Nanobody variants against a Bacillota acyl carrier protein

The starting design is a nanobody (VHH) of 118 residues that rests all three CDR loops on a patch of helices and loops of an acyl carrier protein from Bacillota.

Starting design: QVQLQESGGGLVQAGGSLRLSCAASGTTFNFVLMGWYRQAPGKERELVAGIYLSGKTVYADSVKSRFTISRDNAKNTVYLQMNSLKPEDTAVYYCAAETFSSSDDTYWGQGTQVTVSS

Target: MKDQKKIIEILSNYTDVEPDQISLDSNLVADLGFTSLDVLDMVSEFEDEYNIEIQDREIKQMKTVRDIVVYLTENA

Here is the predicted structure of the unmutated complex.
Amino acid sequence: MKDQKKIIEILSNYTDVEPDQISLDSNLVADLGFTSLDVLDMVSEFEDEYNIEIQDREIKQMKTVRDIVVYLTENA
Amino acid sequence: QVQLQESGGGLVQAGGSLRLSCAASGTTFNFVLMGWYRQAPGKERELVAGIYLSGKTVYADSVKSRFTISRDNAKNTVYLQMNSLKPEDTAVYYCAAETFSSSDDTYWGQGTQVTVSS
Repeated sequence: MKDQKKIIEILSNYTDVEPDQISLDSNLVADLGFTSLDVLDMVSEFEDEYNIEIQDREIKQMKTVRDIVVYLTENA
Repeated sequence: QVQLQESGGGLVQAGGSLRLSCAASGTTFNFVLMGWYRQAPGKERELVAGIYLSGKTVYADSVKSRFTISRDNAKNTVYLQMNSLKPEDTAVYYCAAETFSSSDDTYWGQGTQVTVSS
């Protein structure tokens, strides 16, 4: 699936964790080391890639990679 | 490492029904997409139905309204309920599963024959 590869590619820009070690259960902050600014920058990249707008309330619910994948599957 | 095991295929009269099952085993992976493809002799393998991690479903136009895909996450099993079967549905049906991976890994079952006689 082409979207999974793109999602991992974008996530990899914000973490030292190897792409093959990024999983659906990875916590953005605790496991991948995202700062609050990284989360906002990541969201901006997804908005541009998928031509969508992600509301602040949705951003606050994005704790894991799974949360991102589910959101993008539903809204992109 | 991931193994997909299909069941439920067979011979059925036109207008009949079958229910296919596909159980995933091997490792504890969450699949982002599970589904069914089919291949008739001399034709390319085509998507029949899929279900995403979110629960969103997709169907080929040719089976929409007649086939229903569902998923039991606790059992890592996906089901295809096939109603109002037609001879044109005759094919080998393959279960497929996609993991969350940068290498575009897709795992395939061995296939189960569905034959619809008139």

Numbering is sequential along each chain and follows no antibody scheme. In CDR1, N30 lies against target L24, and V32 against target Q4 and L24. In CDR2, Y52 meets target M1 and T73, L53 meets target L24 and V70, and S54 touches target E74. In CDR3, F100 sits among target Q4, I7, I8, I22, S23, L24, V65 and V69, while E98 hydrogen-bonds to the backbone of target M1 and S102 to target D20.

All structures and binding outcomes here are predicted, and none is measured. Each variant makes one or more swaps in the template, the best nanobody so far, and is compared with it.

1. What does T99V/S102Y in CDR3 do? Predicted binding is improved, and both swaps enter the template. V99, like the threonine before it, only grazes target Q4. Position 102 gives up its hydrogen bond to target D20 and lays a tyrosine ring against target K5, I8, E9 and P19. This broader packing on helical surface is the likelier source of the gain, though the swaps are not tested separately.

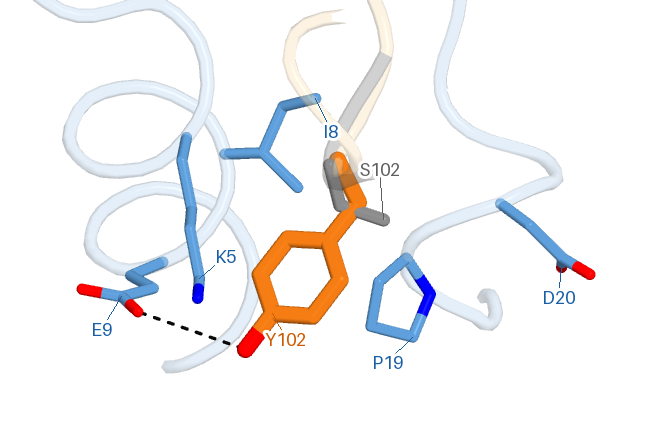
S102Y beside target K5, I8, E9, P19 and D20, with the old side chain in gray, the new one in orange and target residues in blue. Dashes in these pictures mark polar contacts in a single prediction; the text goes by what most predictions agree on, which may be fewer bonds.

2. How does F31I in CDR1 fare? The variant is expected to be a stronger binder and becomes the template. Either side chain only brushes target L24, but the neighbors shift. Binder F29 gains a backbone hydrogen bond to target R66, binder N30 trades packing on target L24 for a hydrogen bond to its backbone, and binder V32 settles against that leucine. Binder F100 loses its backbone hydrogen bond to target Q4. The smaller residue may let CDR1 seat better.

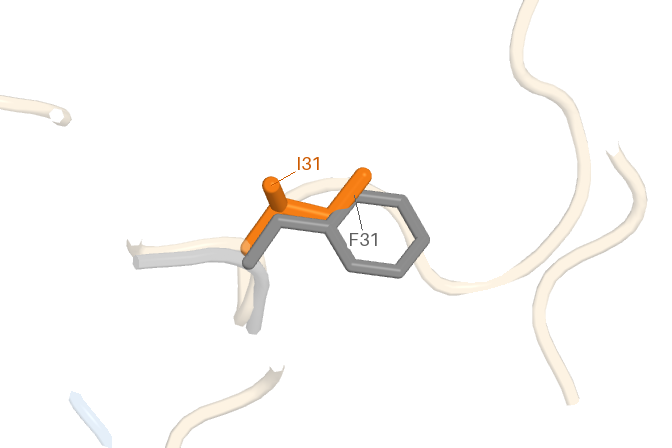
F31I, with no target residue near enough to be drawn.

3. What follows from L53Y/K56Y in CDR2? Predicted binding is sharply reduced, and the template stays. Beforehand, L53 rests on target L24 and V70, and K56 hydrogen-bonds to the backbone of target T73. The variant cannot be placed reliably on the target, so its contacts are unknown. Tyrosine may be too bulky for the leucine's site, but either swap could be responsible.

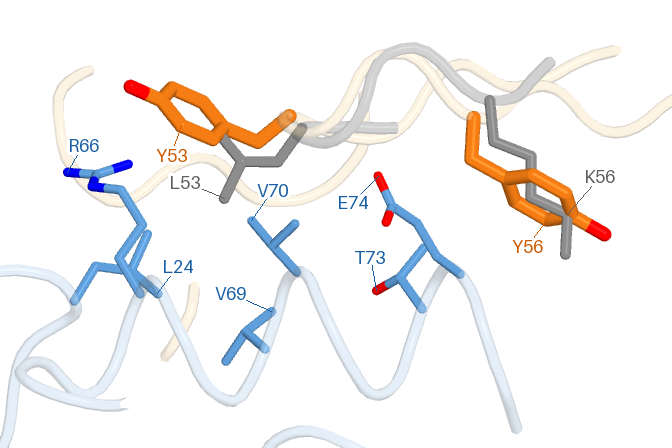
L53Y/K56Y with target L24, R66, V69, V70, T73 and E74.

4. How does Y52S/D104T, spanning CDR2 and CDR3, compare? It is expected to be a weaker binder and is set aside. Y52 lies against target M1 and T73, which the short serine scarcely reaches. D104 hydrogen-bonds to the backbone of target Q4 and K5, whereas threonine makes no lasting contact. Each swap removes an interaction, so both may contribute.

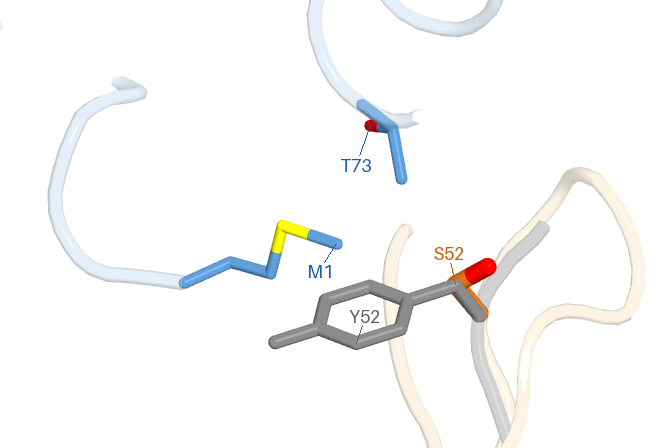
Y52S with target M1 and T73.

5. What happens with L53W/V99N, also in CDR2 and CDR3? Predicted binding is greatly reduced, and neither swap is kept. In the template, L53 covers target L24 and V70, while V99 only skims target Q4. The variant yields no dependable bound structure. A large ring at position 53 is shared with variant 3, which suggests crowding, although the asparagine cannot be ruled out.

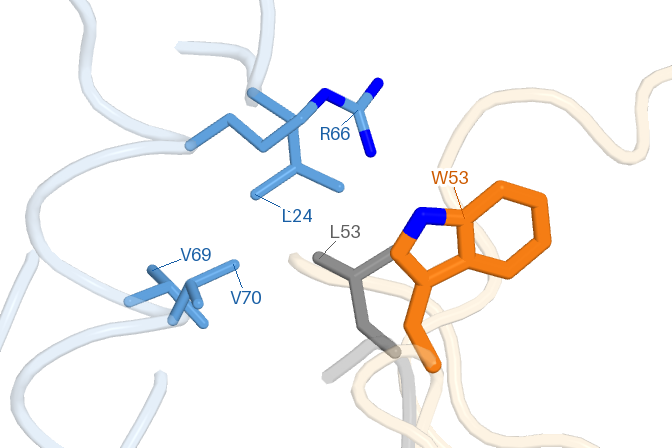
L53W with target L24, R66, V69 and V70.

6. What is the effect of F29N in CDR1? Predicted binding is improved, and the swap is carried forward. F29 engages target R66 through a backbone hydrogen bond, which needs no aromatic ring. Asparagine forms a hydrogen bond to D25 in a target loop. Its amide can donate to a carboxylate, so it probably suits this polar spot better than phenylalanine does.

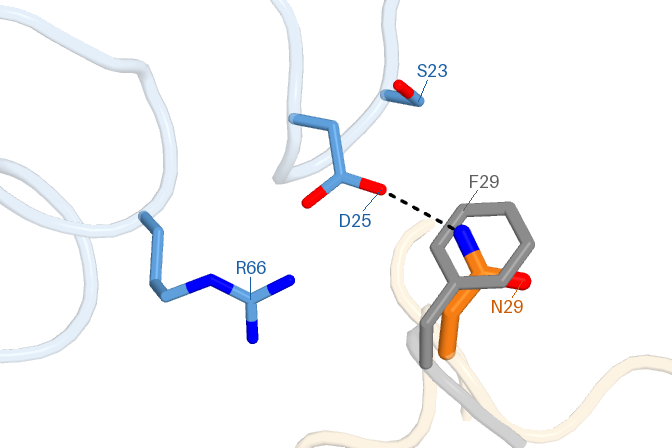
F29N with target S23, D25 and R66.

7. What comes of reversing a CDR3 charge with D104R? The variant is expected to be a weaker binder, so D104 stays. The aspartate hydrogen-bonds to the backbone of target K5, and arginine finds no stable partner, even though the target is acidic overall. A short acceptor plausibly suits backbone amides near the start of a helix, a role arginine cannot fill.

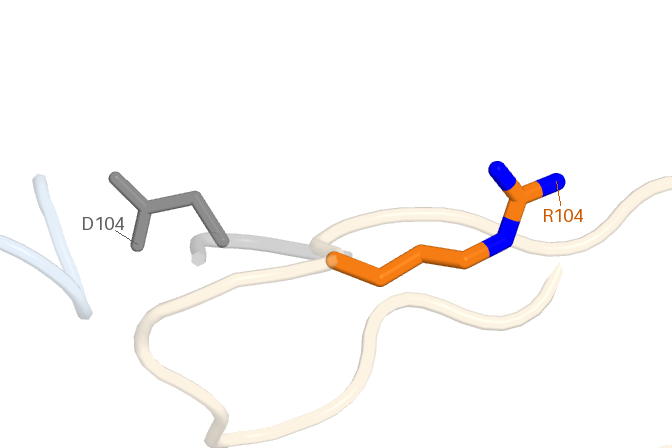
D104R, with the old binder laid onto the new pose and no target residue near enough to be drawn.

8. Where does F100L/D104G in CDR3 stand? Predicted binding is reduced, and the template is retained. Leucine still touches target Q4, I8, S23 and L24, but misses I7, I22, V65 and V69, which the phenylalanine reaches. Glycine drops the hydrogen bond to the backbone of target K5, and binder Y52 loses its own to target M1. An underfilled hydrophobic pocket and the missing aspartate may share the cost.

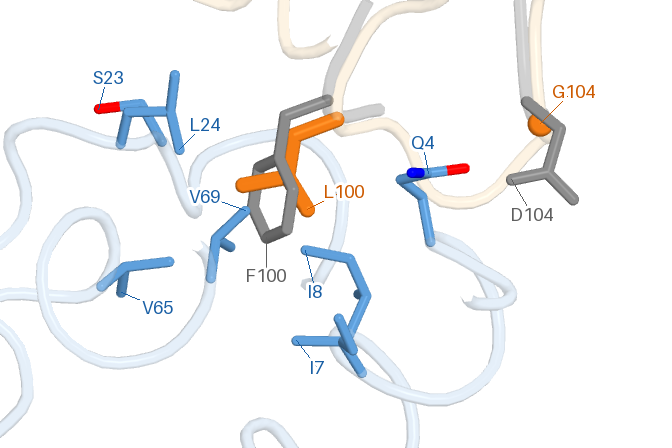
F100L/D104G with target Q4, I7, I8, S23, L24, V65 and V69.

9. What does the larger ring of F100W do? This variant is expected to be a much weaker binder and is dropped. Tryptophan keeps most of the phenylalanine's partners, exchanging packing on target I22 for a hydrogen bond to its backbone. Binder V99 and S101 gain backbone hydrogen bonds to target Q4, and binder Y102 bonds to target E9, while binder N30 loses its bond to target L24. These contacts do not explain so large a fall, though the ring may fit the pocket only under strain.

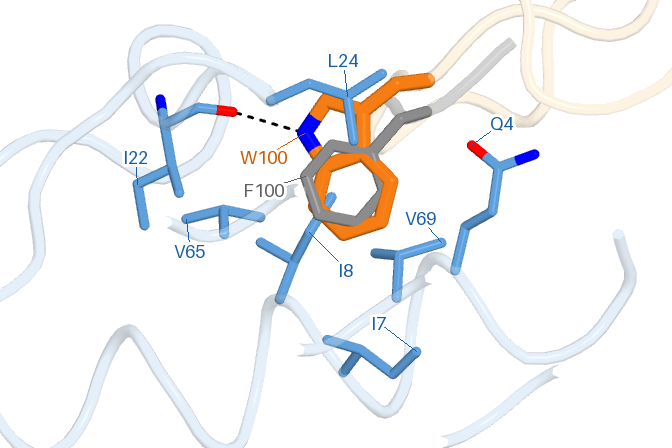
F100W with target Q4, I7, I8, I22, L24, V65 and V69.

10. How does the design respond to Y102R in CDR3? Predicted binding is essentially unchanged, and the template keeps tyrosine. Arginine still lies along target I8 and P19, and it replaces contact with target K5 and E9 by a salt bridge to target D20. Binder Y52 loses its hydrogen bond to target M1. The new charge pair may roughly offset these losses.

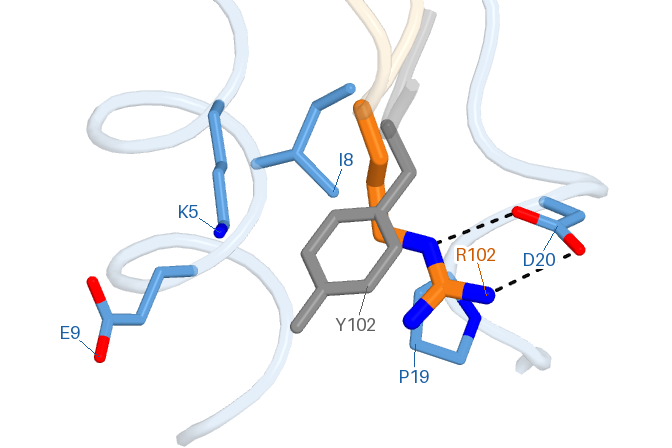
Y102R with target K5, I8, E9, P19 and D20.

11. And Y102W at the same position? Predicted binding is again about the same, so the template stands. Tryptophan covers target K5, I8, E9 and P19 as tyrosine does and extends to D20, while binder Y52 loses both its packing and its hydrogen bond with target M1. Tyrosine, arginine and tryptophan all reach target I8 and P19, which may be what matters most here.

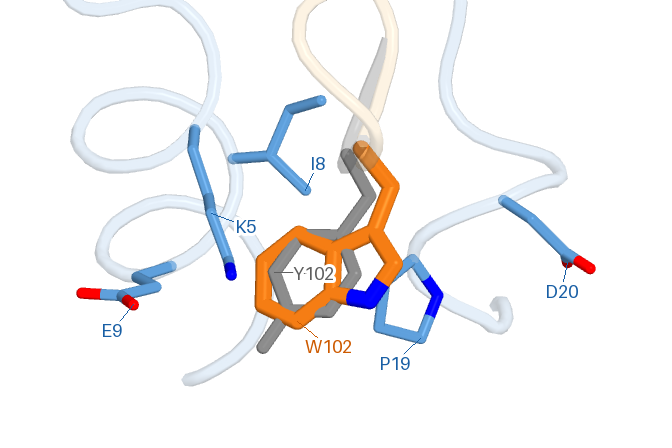
Y102W with target K5, I8, E9, P19 and D20.

12. What results from F100H in CDR3? Predicted binding is steeply reduced, and F100 remains. Histidine hydrogen-bonds to target Q4 and stays against Q4, I8, S23, L24 and V65, but no longer meets target I7, I22 or V69. Binder D104 also gains a bond to the backbone of target Q4. The added hydrogen bonds apparently cannot make up for a smaller, polar ring among hydrophobic side chains.

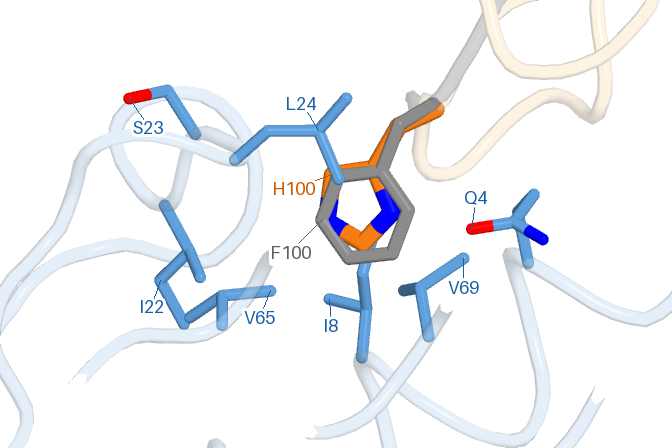
F100H with target Q4, I8, I22, S23, L24, V65 and V69.

13. What about T106Y, near the end of CDR3? It is expected to give a weaker binder and is not adopted. Neither threonine nor tyrosine holds a consistent contact with the target, and the one change elsewhere is that binder S54 comes to rest on target T73. The contacts leave this result unexplained.

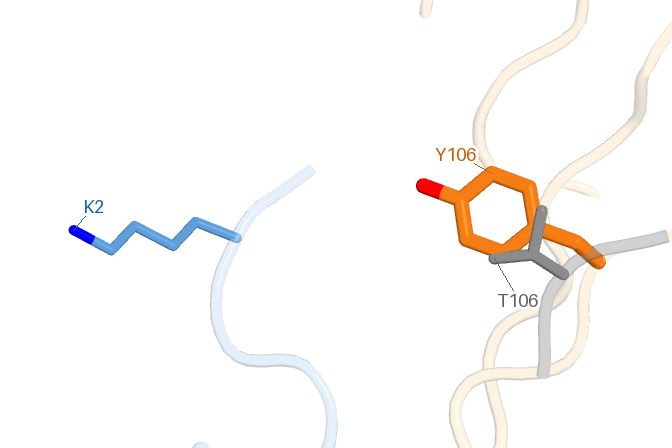
T106Y with target K2.

14. How does the aliphatic swap F100I turn out? A far weaker binder is expected, and the template is left alone. Isoleucine keeps target Q4, I7, I8 and L24 but loses I22, S23, V65 and V69. Binder V32 picks up target V69, while binder N29 loses its hydrogen bond to target D25. Hydrophobicity alone seems insufficient, as a short, branched side chain lacks the reach of a flat ring.

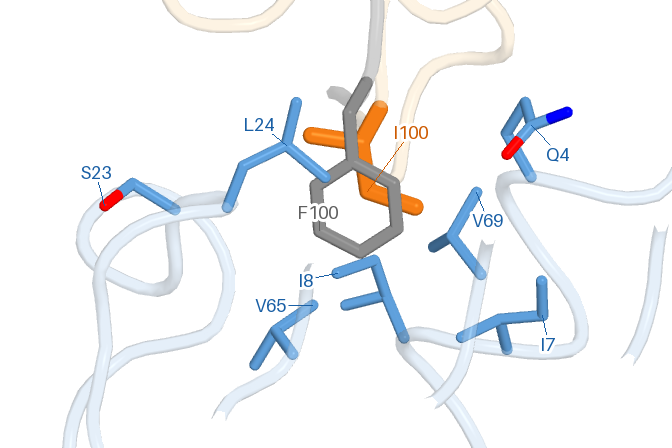
F100I with target Q4, I7, I8, S23, L24, V65 and V69.

15. What does L53Y/E98H, in CDR2 and CDR3, bring? Predicted binding is greatly reduced, and both swaps are discarded. Tyrosine leaves the leucine's partners, target L24 and V70, and leans on target R66. H98 rests against target M1, where glutamate only brushes M1 and Q4. Neither swap is isolated, but every variant with a ring at position 53 fares badly, which points toward the lost leucine fit.

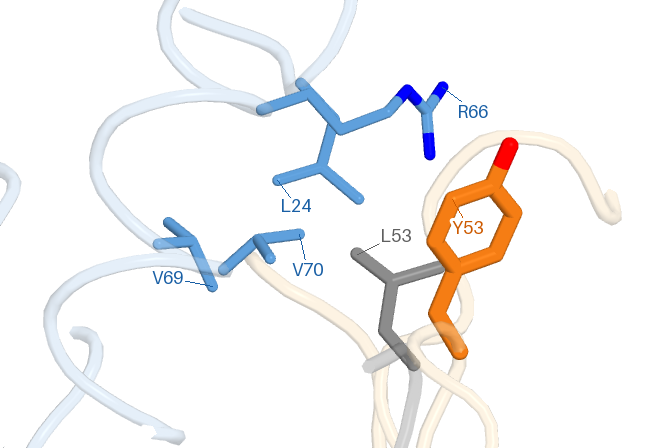
L53Y with target L24, R66, V69 and V70.

16. How does Y52I in CDR2 compare with the template? It is expected to be a weaker binder, so tyrosine is kept. Isoleucine still touches target M1, but loses the hydrogen bond to its backbone and the contact with target T73. Binder L53 gains target V69, while binder S54 loses a hydrogen bond to target E74. Since variants 10 and 11 shed the M1 bond with little net effect, reaching T73 and supporting S54 may matter more.

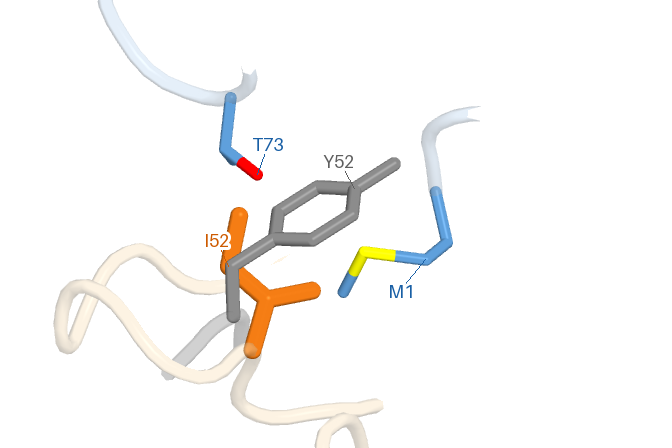
Y52I with target M1 and T73.

17. What happens with L33F in CDR1? Predicted binding is improved, and this variant becomes the template. Neither leucine nor phenylalanine makes a persistent contact with the target, so the contacts offer no explanation. The ring might brace the binding loops from within the nanobody, but that is conjecture.

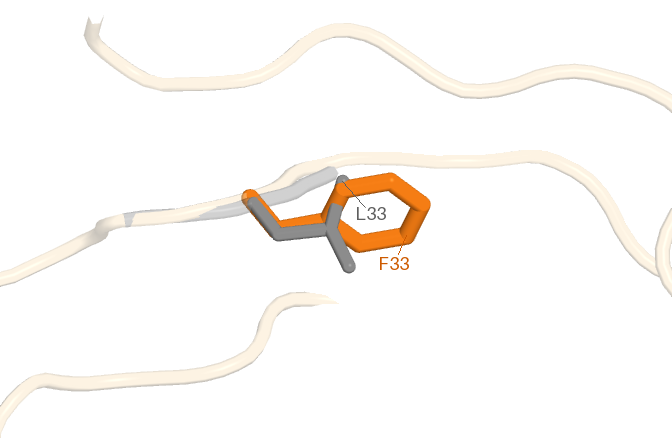
L33F, with no target residue near enough to be drawn.

The best design overall carries F29N/F31I/L33F/T99V/S102Y. It is expected to be a much stronger binder than the starting design, and its interface is predicted with confidence.

Final design: QVQLQESGGGLVQAGGSLRLSCAASGTTNNIVFMGWYRQAPGKERELVAGIYLSGKTVYADSVKSRFTISRDNAKNTVYLQMNSLKPEDTAVYYCAAEVFSYSDDTYWGQGTQVTVSS

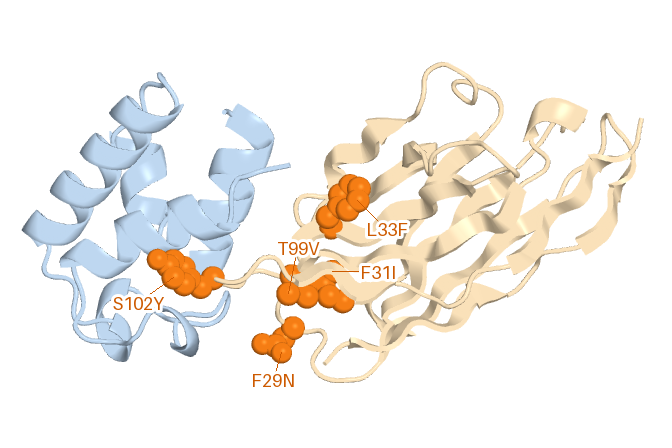
The whole final complex, with the target in pale blue, the binder in pale orange and the side chains that differ from the start as orange spheres.

The predictions favor a binder built around phenylalanine at position 100, filling the pocket lined by target I7, I8, I22, L24, V65 and V69. Beside it they favor leucine at 53 on target L24 and V70, and tyrosine at 52 spanning target M1 and T73. Position 102 is more tolerant, accepting tyrosine, tryptophan or arginine, each long enough to reach target I8 and P19.

Around this core, the predictions favor small polar side chains: binder N29 for target D25, with N30 and S54 bonding to target L24 and E74 in the final model. Aspartate is preferred at 104, although it is not among that model's main contacts. Binder I31 and F33 appear to help indirectly.

The predictions disfavor larger, polar or aliphatic replacements for binder F100, smaller side chains at 52, arginine at 104 and tyrosine at 106. Aromatic rings at 53 also look unfavorable, though they appear only in paired swaps. On this target, extra hydrogen bonds are not predicted to compensate for a poorer fit in the hydrophobic pocket.